Shaping a nanobody interface against ribosomal silencing factor RsfS

The starting design was a nanobody modelled with all three CDR loops and part of its framework against RsfS from Gammaproteobacteria. All structures here were predicted, and each effect came from comparing computed interfaces, not from measurement. Residues are numbered sequentially along each chain, without an antibody numbering scheme.

Target sequence: MTKLLTAAELKDLALASIEELKAQDITVLDVRGKASFTDFMIVASGTSDRHLKAMSNQIHIDAKAAGNPPLSTEGEDTRNWILVDLGDVIVHLMRPEVREMYEIEKLWRIGGNMRTSNHSA

Starting nanobody: QVQLVESGGGLVQAGGSLRLSCAASGFTVIYFNMYWYRQAPGKEREWVAAISFIDGSTEYADSVKGRFTISRDNAKNTVYLQMNSLKPEDTAVYYCYVFFGSSYWGQGTQVTVSA

The two are predicted to dock like this:
Amino acid sequence: MTKLLTAAELKDLALASIEELKAQDITVLDVRGKASFTDFMIVASGTSDRHLKAMSNQIHIDAKAAGNPPLSTEGEDTRNWILVDLGDVIVHLMRPEVREMYEIEKLWRIGGNMRTSNHSA
Amino acid sequence: QVQLVESGGGLVQAGGSLRLSCAASGFTVIYFNMYWYRQAPGKEREWVAAISFIDGSTEYADSVKGRFTISRDNAKNTVYLQMNSLKPEDTAVYYCYVFFGSSYWGQGTQVTVSA
């Protein structure tokens, strides 16, 4: 199977798609040599569930037009976290409160001897 | 629909080994942080192990470090907990956990370690 875009080009395409729609707090993680399933991860925030859906749709449109239609989309029913799998690039689109909770949950859940605690946003 | 189903628990003598499995459906495990927790009778649920979506790196509670190993199998969409050198204090119900928009827990699998 021959891809039309390199992983870096696909990453830039996905970035352009969400930047056009004013994605917030964009983080790009280069996981080449670290993960076997993808090369880049993009994490970005949206201001509403409609904003997340719009960005997901824009990625779908632009990636398909470039010959790299998304392999899957997960989480559209959550209204707060959408994952778009482009193969070489994984895009996480989140509401800010979910993104904050995920980082807080990681800290207290990964911190070993921490007991359950109430983390309010 | 996100679901997590744990299996592999049982009764084992101290010093023995068990491998727990967490079969996932409704999401792809390698794209998310995945966790194991446990809850002994009368105690709070406590974190045991995690595997990061970013690079597959692993973290462990101090009480299990060096004895337990979390791993995942992309093809089977499954997370594992290999438990070696088991101690009576490891006796608990073990839960698989993911956060993806909401918190999702498996039903748990009982591990009992006899002296």
């Amino acid at each position: 199977m021959t891809k039309l875009l390199t992983a870096a080009e696909l990453k830039d395409l996905a970035l352009a798609s969400i930047e056009e729609l004013k994605a917030q707090d964009i983080t790009v993680l280069d996981v080449r040599g670290k993960a076997s399933f993808t090369d880049f991860m993009i994490v970005a925030s949206g201001t509403s569930d409609r904003h997340l859906k719009a960005m997901s749709n824009q990625i779908h449109i632009d990636a398909k037009a470039a010959g790299n239609p998304p392999l899957s989309t997960e989480g559209e029913d959550t209204r707060n976290w959408i994952l778009v799998d482009l193969g070489d690039v994984i895009v996480h689109l989140m509401r800010p409160e979910v993104r904050e909770m995920y980082e807080i949950e990681k800290l207290w859940r990964i911190g070993g001897n921490m007991r359950t605690s109430n983390h309010s946003a | 629909q996100v679901q997590l189903v744990e299996s592999g628990g049982g009764l084992v003598q101290a010093g023995g080994s068990l491998r727990l499995s967490c079969a996932a459906s409704g999401f792809t495990v390698i794209y998310f942080n995945m966790y194991w927790y446990r809850q002994a009778p009368g105690k709070e649920r406590e974190w045991v192990a995690a595997i990061s979506f970013i690079d597959g790196s692993t973290e462990y509670a101090d009480s299990v470090k060096g004895r337990f190993t979390i791993s995942r199998d992309n093809a089977k969409n499954t997370v594992y907990l290999q438990m070696n050198s088991l101690k009576p204090e490891d006796t608990a119900v073990y839960y698989c956990y993911v956060f993806f928009g909401s918190s999702y827990w498996g039903q748990g699998t009982q591990v009992t370690v006899s002296a």

In CDR1, Thr28 and Tyr31 hydrogen-bonded to target Glu74 and Asp85 respectively, while Phe32 rested on target Trp81 and Leu83. CDR2 laid Phe53 against target Met41, His92 and Tyr102. From CDR3, Phe99 and Phe100 both met target Trp81, and the Gly101 backbone hydrogen-bonded to target Asn80. Each new design was built on the best design so far and compared with it.

The first design, F99L in CDR3, was predicted to diminish binding. Phe99 had nestled among target Trp81, Val98, Met101 and Tyr102, whereas leucine reached only Met101 and Tyr102. A smaller aliphatic side chain apparently could not span this hydrophobic patch.

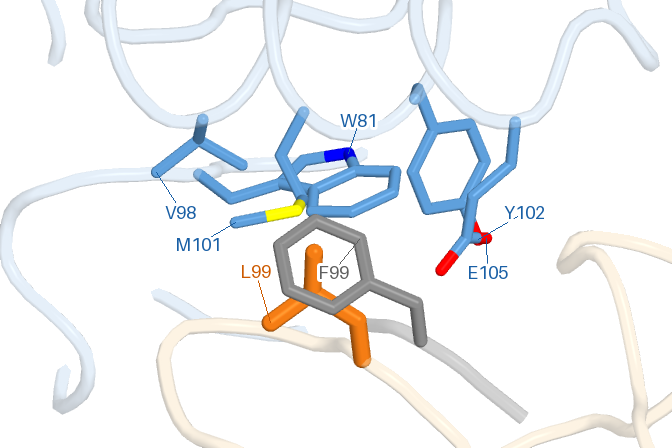
F99L beside target Trp81, Val98, Met101 and Tyr102, with the old side chain gray, the new one orange and target residues blue. Only one of the repeated predictions is pictured each time, with dashes for its possible hydrogen bonds; the text counts only contacts that most of the models share.

Y31L+G101S was predicted to diminish binding, and the complex could not be modelled reliably. Leucine cannot make the hydrogen bond from Tyr31 to target Asp85, and serine might crowd the CDR3 backbone near target Asn80. Either could have been responsible.

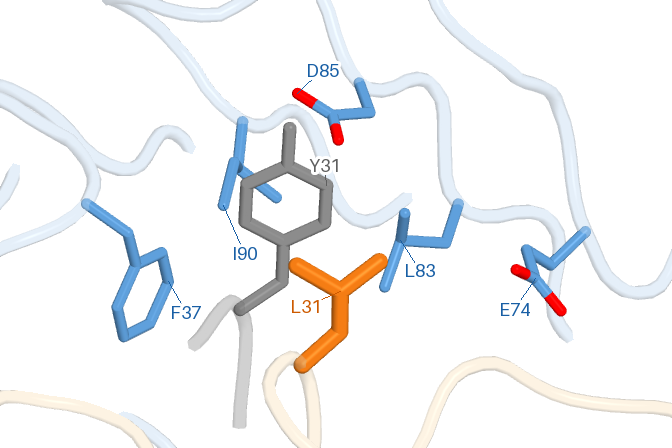
Y31L with target Phe37, Leu83, Asp85 and Ile90.

D55E in CDR2 was predicted to boost binding and became the best design so far. Asp55 had leaned against target Lys34; with glutamate, the nanobody shifted and the two backbones formed a hydrogen bond. Since the charge was unchanged, the benefit probably came from this repositioning.

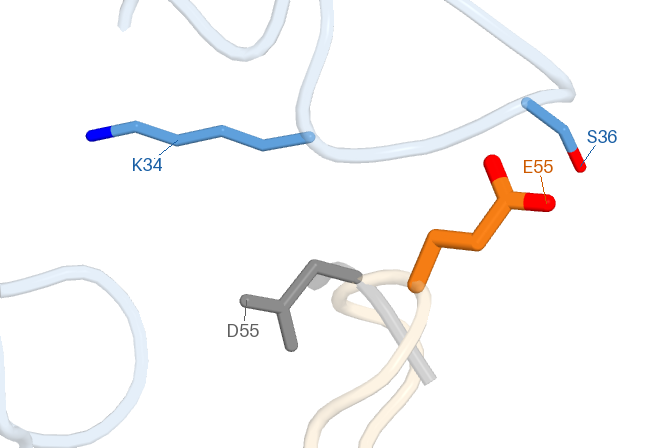
D55E near target Lys34 and Ser36, with the old binder overlaid on the new pose.

For N33M+F100I, the prediction was diminished binding. In CDR1, Asn33 had by now only grazed target Leu107, and methionine found no stable partner. Phe100 had covered target Glu74, Gly75 and Trp81, but isoleucine kept only Trp81, suggesting that a flat ring suits this surface. The pose moved and brought binder Phe53 onto target Leu107, without making up the loss.

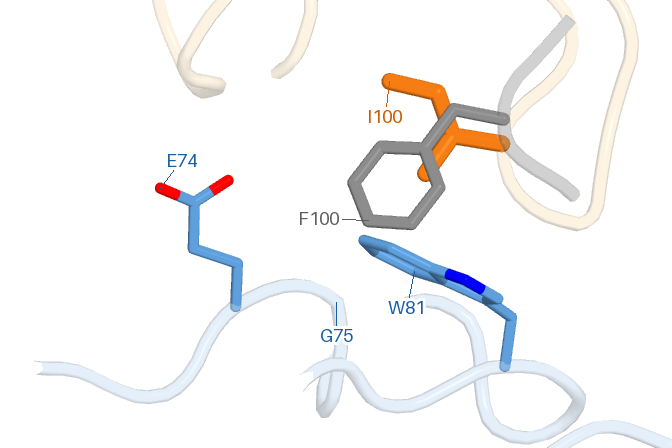
F100I with target Glu74, Gly75 and Trp81.

A50D+G101R was predicted to diminish binding sharply. No dependable pose emerged, so contacts cannot explain the result. Ala50 in CDR2 had no lasting contact beforehand, but a charge there might be poorly accommodated, as might a bulky arginine replacing the glycine bonded to target Asn80.

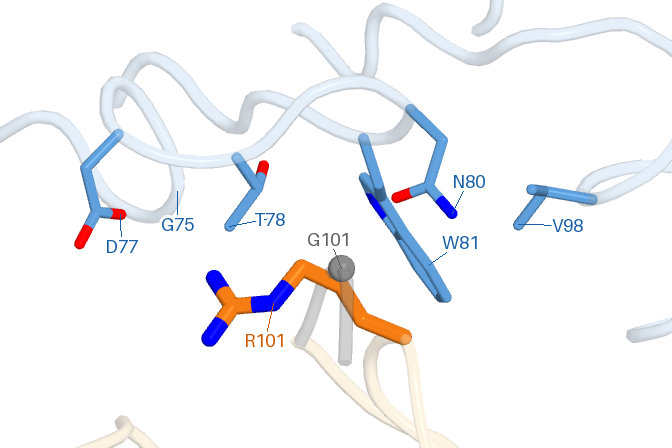
G101R with target Asp77, Thr78, Asn80 and Trp81.

Two CDR2 tyrosines, F53Y+E55Y, also diminished predicted binding. In a shifted pose, residue 53 kept target Met41 but exchanged Phe37 for Tyr102, and Tyr55 lay against target Lys34 without the backbone hydrogen bond. New contacts with target Arg109 and Glu105 appeared elsewhere, but seemingly did not match the earlier seating of the loop.

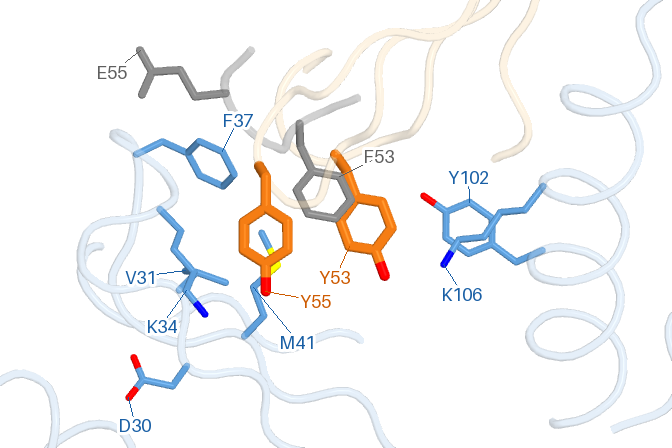
F53Y+E55Y with target Lys34, Phe37, Met41 and Tyr102.

With N33Y+F100D, binding was predicted to diminish greatly. Tyr33 reached target Lys106, but Asp100 merely brushed target Asn80 and Trp81. The nanobody moved, and its Phe32 left target Leu83. Replacing a ring with a negative charge on a surface that includes Glu74 was a plausible cause, although Tyr33 may have contributed.

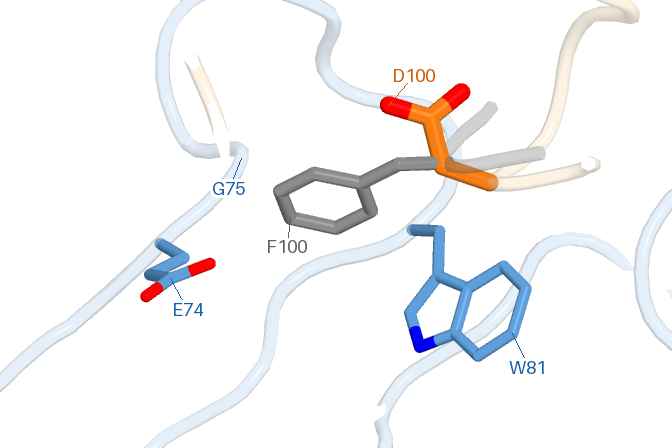
F100D with target Glu74, Gly75 and Trp81.

The CDR1 pair F32H+Y35Q was predicted to boost binding, and both mutations were carried forward. Phe32 had pressed on target Trp81 and Leu83, whereas histidine touched them and Glu74 only lightly. Position 35 traded a faint contact with target Leu107 for one with Met114. These contacts do not explain the gain, though smaller, more polar side chains may have eased the fit.

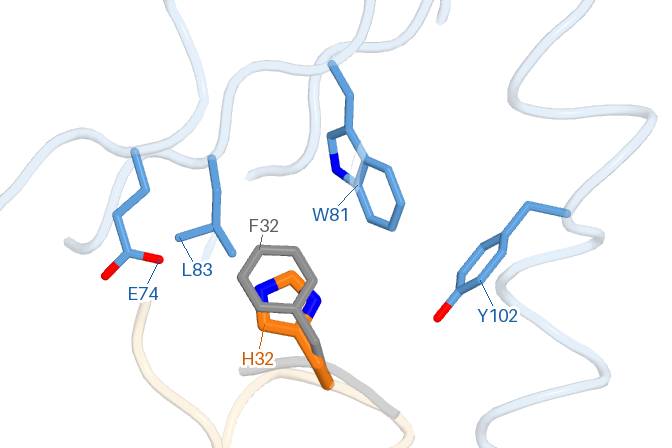
F32H with target Glu74, Trp81 and Leu83.

T28M+I51Y left predicted binding essentially unchanged and was not kept. Met28 retained the backbone hydrogen bond to target Glu74 but lost the one made by the threonine side chain, while CDR2 position 51 gave up a marginal contact with target Met114. New hydrogen bonds, from binder Tyr31 to target Ser72 and binder His32 to target Glu74, may have compensated.

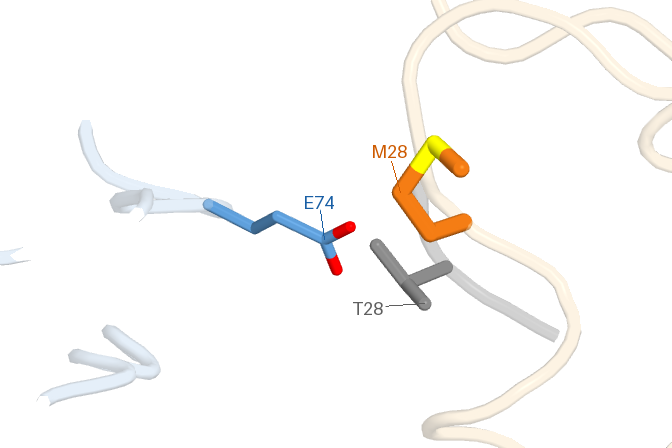
T28M beside target Glu74.

S52M+F53Y in CDR2 was predicted to diminish binding. Tyr53 hydrogen-bonded to target His92 but lost the contact Phe53 had with Trp108, and Met52 abandoned the serine's place against target Met114. As the pose shifted, binder Ala50 and Glu59 also left Met114, and Glu55 lost its backbone bond to target Lys34. The new contacts apparently did not repay this disruption.

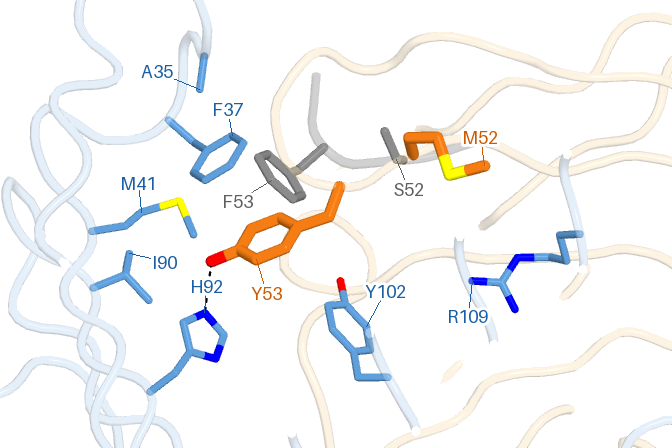
S52M+F53Y with target Phe37, Met41, His92 and Arg109.

A steep drop in binding was predicted for Q35Y+S57P. The restored Tyr35 sat more firmly on target Met114 than glutamine had, while Pro57 lost only a slight touch with that residue. Such small changes do not account for the result; proline may have strained the CDR2 backbone, or tyrosine may have fitted poorly.

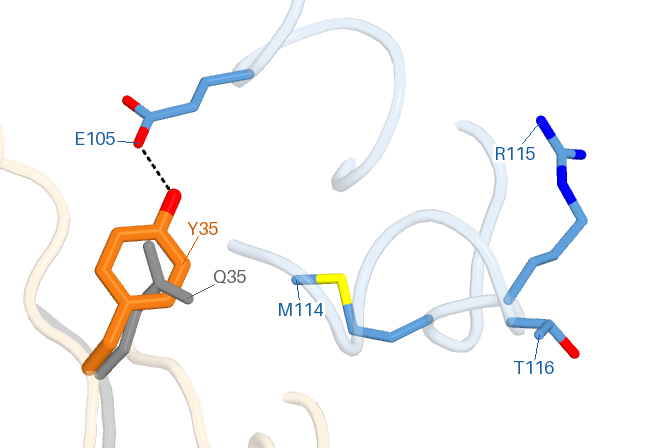
Q35Y with target Glu105, Met114 and Arg115.

Y97L+G101I in CDR3 was likewise predicted to diminish binding greatly. Neither residue at position 97 held a steady contact, but Ile101 lost the backbone bond to target Asn80. The nanobody shifted, pulling Trp47, Ala50 and Phe100 away from target Arg115, Met114 and Glu74 respectively. Glycine may permit a backbone shape that larger residues resist, although it was never replaced alone.

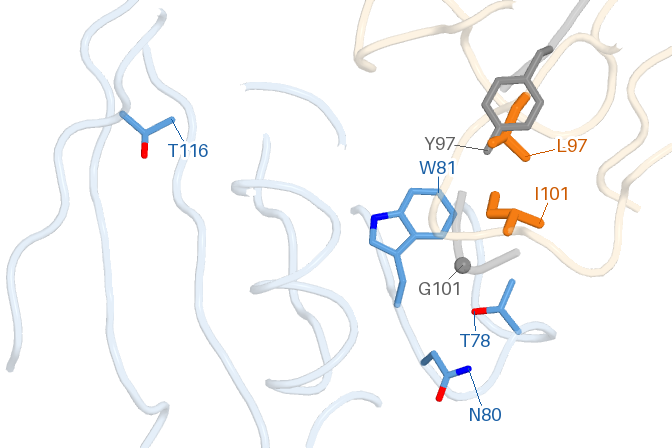
Y97L+G101I with target Thr78, Asn80 and Trp81.

T28Y+Y31H in CDR1 boosted predicted binding and became the best design so far. Tyr28 kept the backbone bond to target Glu74 and added packing against it and Ser72. His31 gave up target Ile90 but stayed on Phe37 and Leu83, hydrogen-bonding to both Glu74 and Asp85. Binder Phe27 and His32 also engaged Glu74. Histidine can donate hydrogen bonds to carboxylates, so the pair probably helped by enclosing this acidic patch with suitable partners.

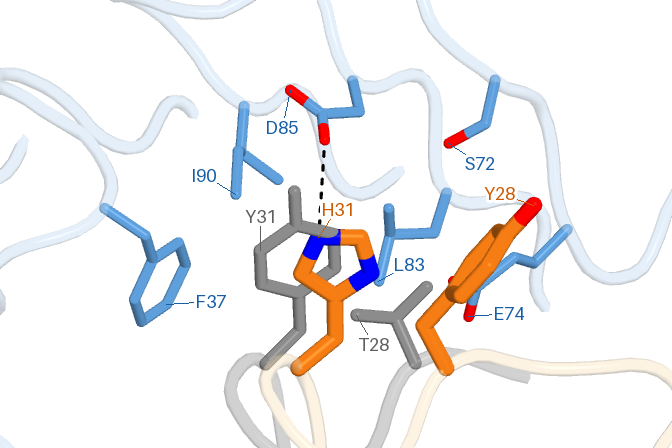
T28Y+Y31H with target Phe37, Ser72, Glu74, Leu83 and Asp85.

The CDR3 mutations F99I+S103K were predicted to diminish binding severely. Lys103 formed a salt bridge with target Glu105 where serine had made no lasting contact, but Ile99 held only target Tyr102, losing Trp81, Val98 and Met101. Binder Phe27 also slipped off target Glu74. As with F99L, an underfilled hydrophobic patch was the likely cause.

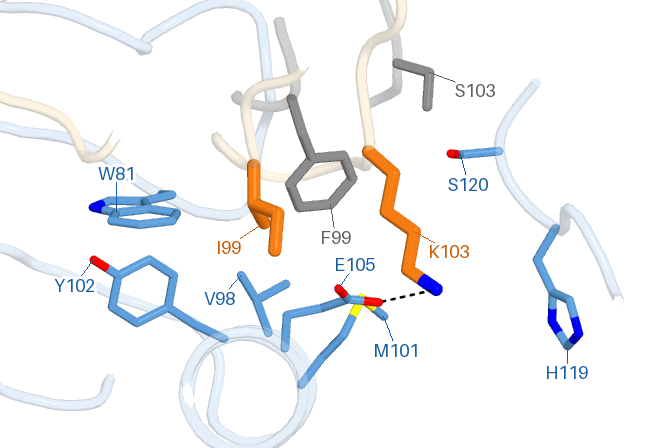
F99I+S103K with target Trp81, Val98, Met101, Tyr102 and Glu105.

I30K+F53V made little difference to predicted binding and was set aside. Lys30 only skimmed target Phe37, where isoleucine had packed, and nearby Asp85. Val53 kept target Phe37 and Trp108 but lost Met41, and binder Phe27 left target Glu74. These contacts may have been dispensable, or the two mutations may have offset each other.

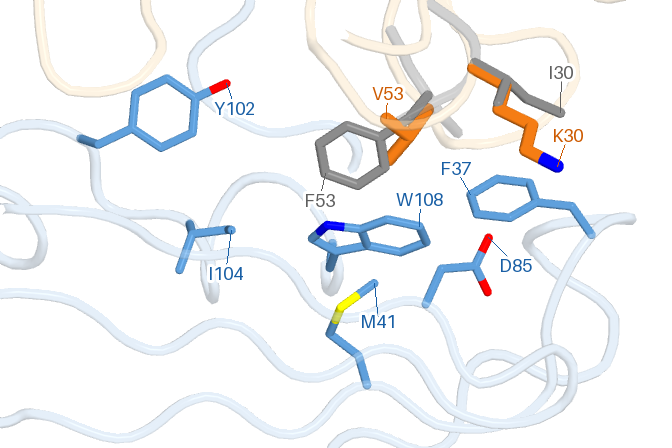
I30K+F53V with target Phe37, Met41, Asp85 and Trp108.

H32N+Y104F was predicted to diminish binding markedly, and yielded no trustworthy pose. His32 had hydrogen-bonded to target Glu74, while Tyr104 in CDR3 had scarcely reached target Thr78. Asparagine may have been too short to preserve that bond, but a role for the lost tyrosine hydroxyl could not be excluded.

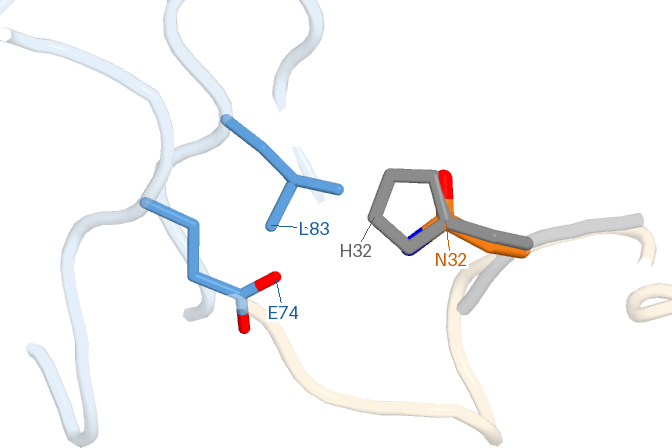
H32N with target Glu74 and Leu83.

The best design overall therefore carried T28Y+Y31H+F32H+Y35Q+D55E. It was predicted to bind far better than the starting design, with a confidently modelled interface.

Final nanobody: QVQLVESGGGLVQAGGSLRLSCAASGFYVIHHNMQWYRQAPGKEREWVAAISFIEGSTEYADSVKGRFTISRDNAKNTVYLQMNSLKPEDTAVYYCYVFFGSSYWGQGTQVTVSA

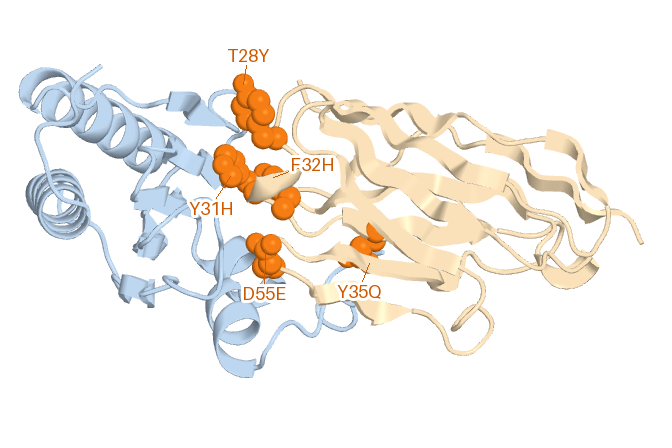
The final complex, with the target pale blue, the binder pale orange and side chains that differ from the start as orange spheres.

The predictions favor a binder that meets the target's acidic Glu74 and Asp85 with hydrogen-bonding rings, here His31 and His32, and covers Ser72 and Glu74 with Tyr28. Around target Trp81 they favor phenylalanine at binder position 99, reaching Val98, Met101 and Tyr102, and probably at 100, with Gly101 presenting its backbone to target Asn80. In CDR2 they favor Glu55 with its backbone bonded to target Lys34, and appear to suit a nonpolar residue at 53 against target Phe37 and Trp108. Binder Gln35, Ser52 and Glu59 complete the interface at target Met114.

The clearest thing to avoid is a smaller aliphatic residue at binder position 99. Replacing Phe100 or Gly101, or introducing Tyr53 or Pro57, also accompanied weaker predicted binding, though always alongside another mutation. An added salt bridge or hydrogen bond did not rescue designs that gave up established packing.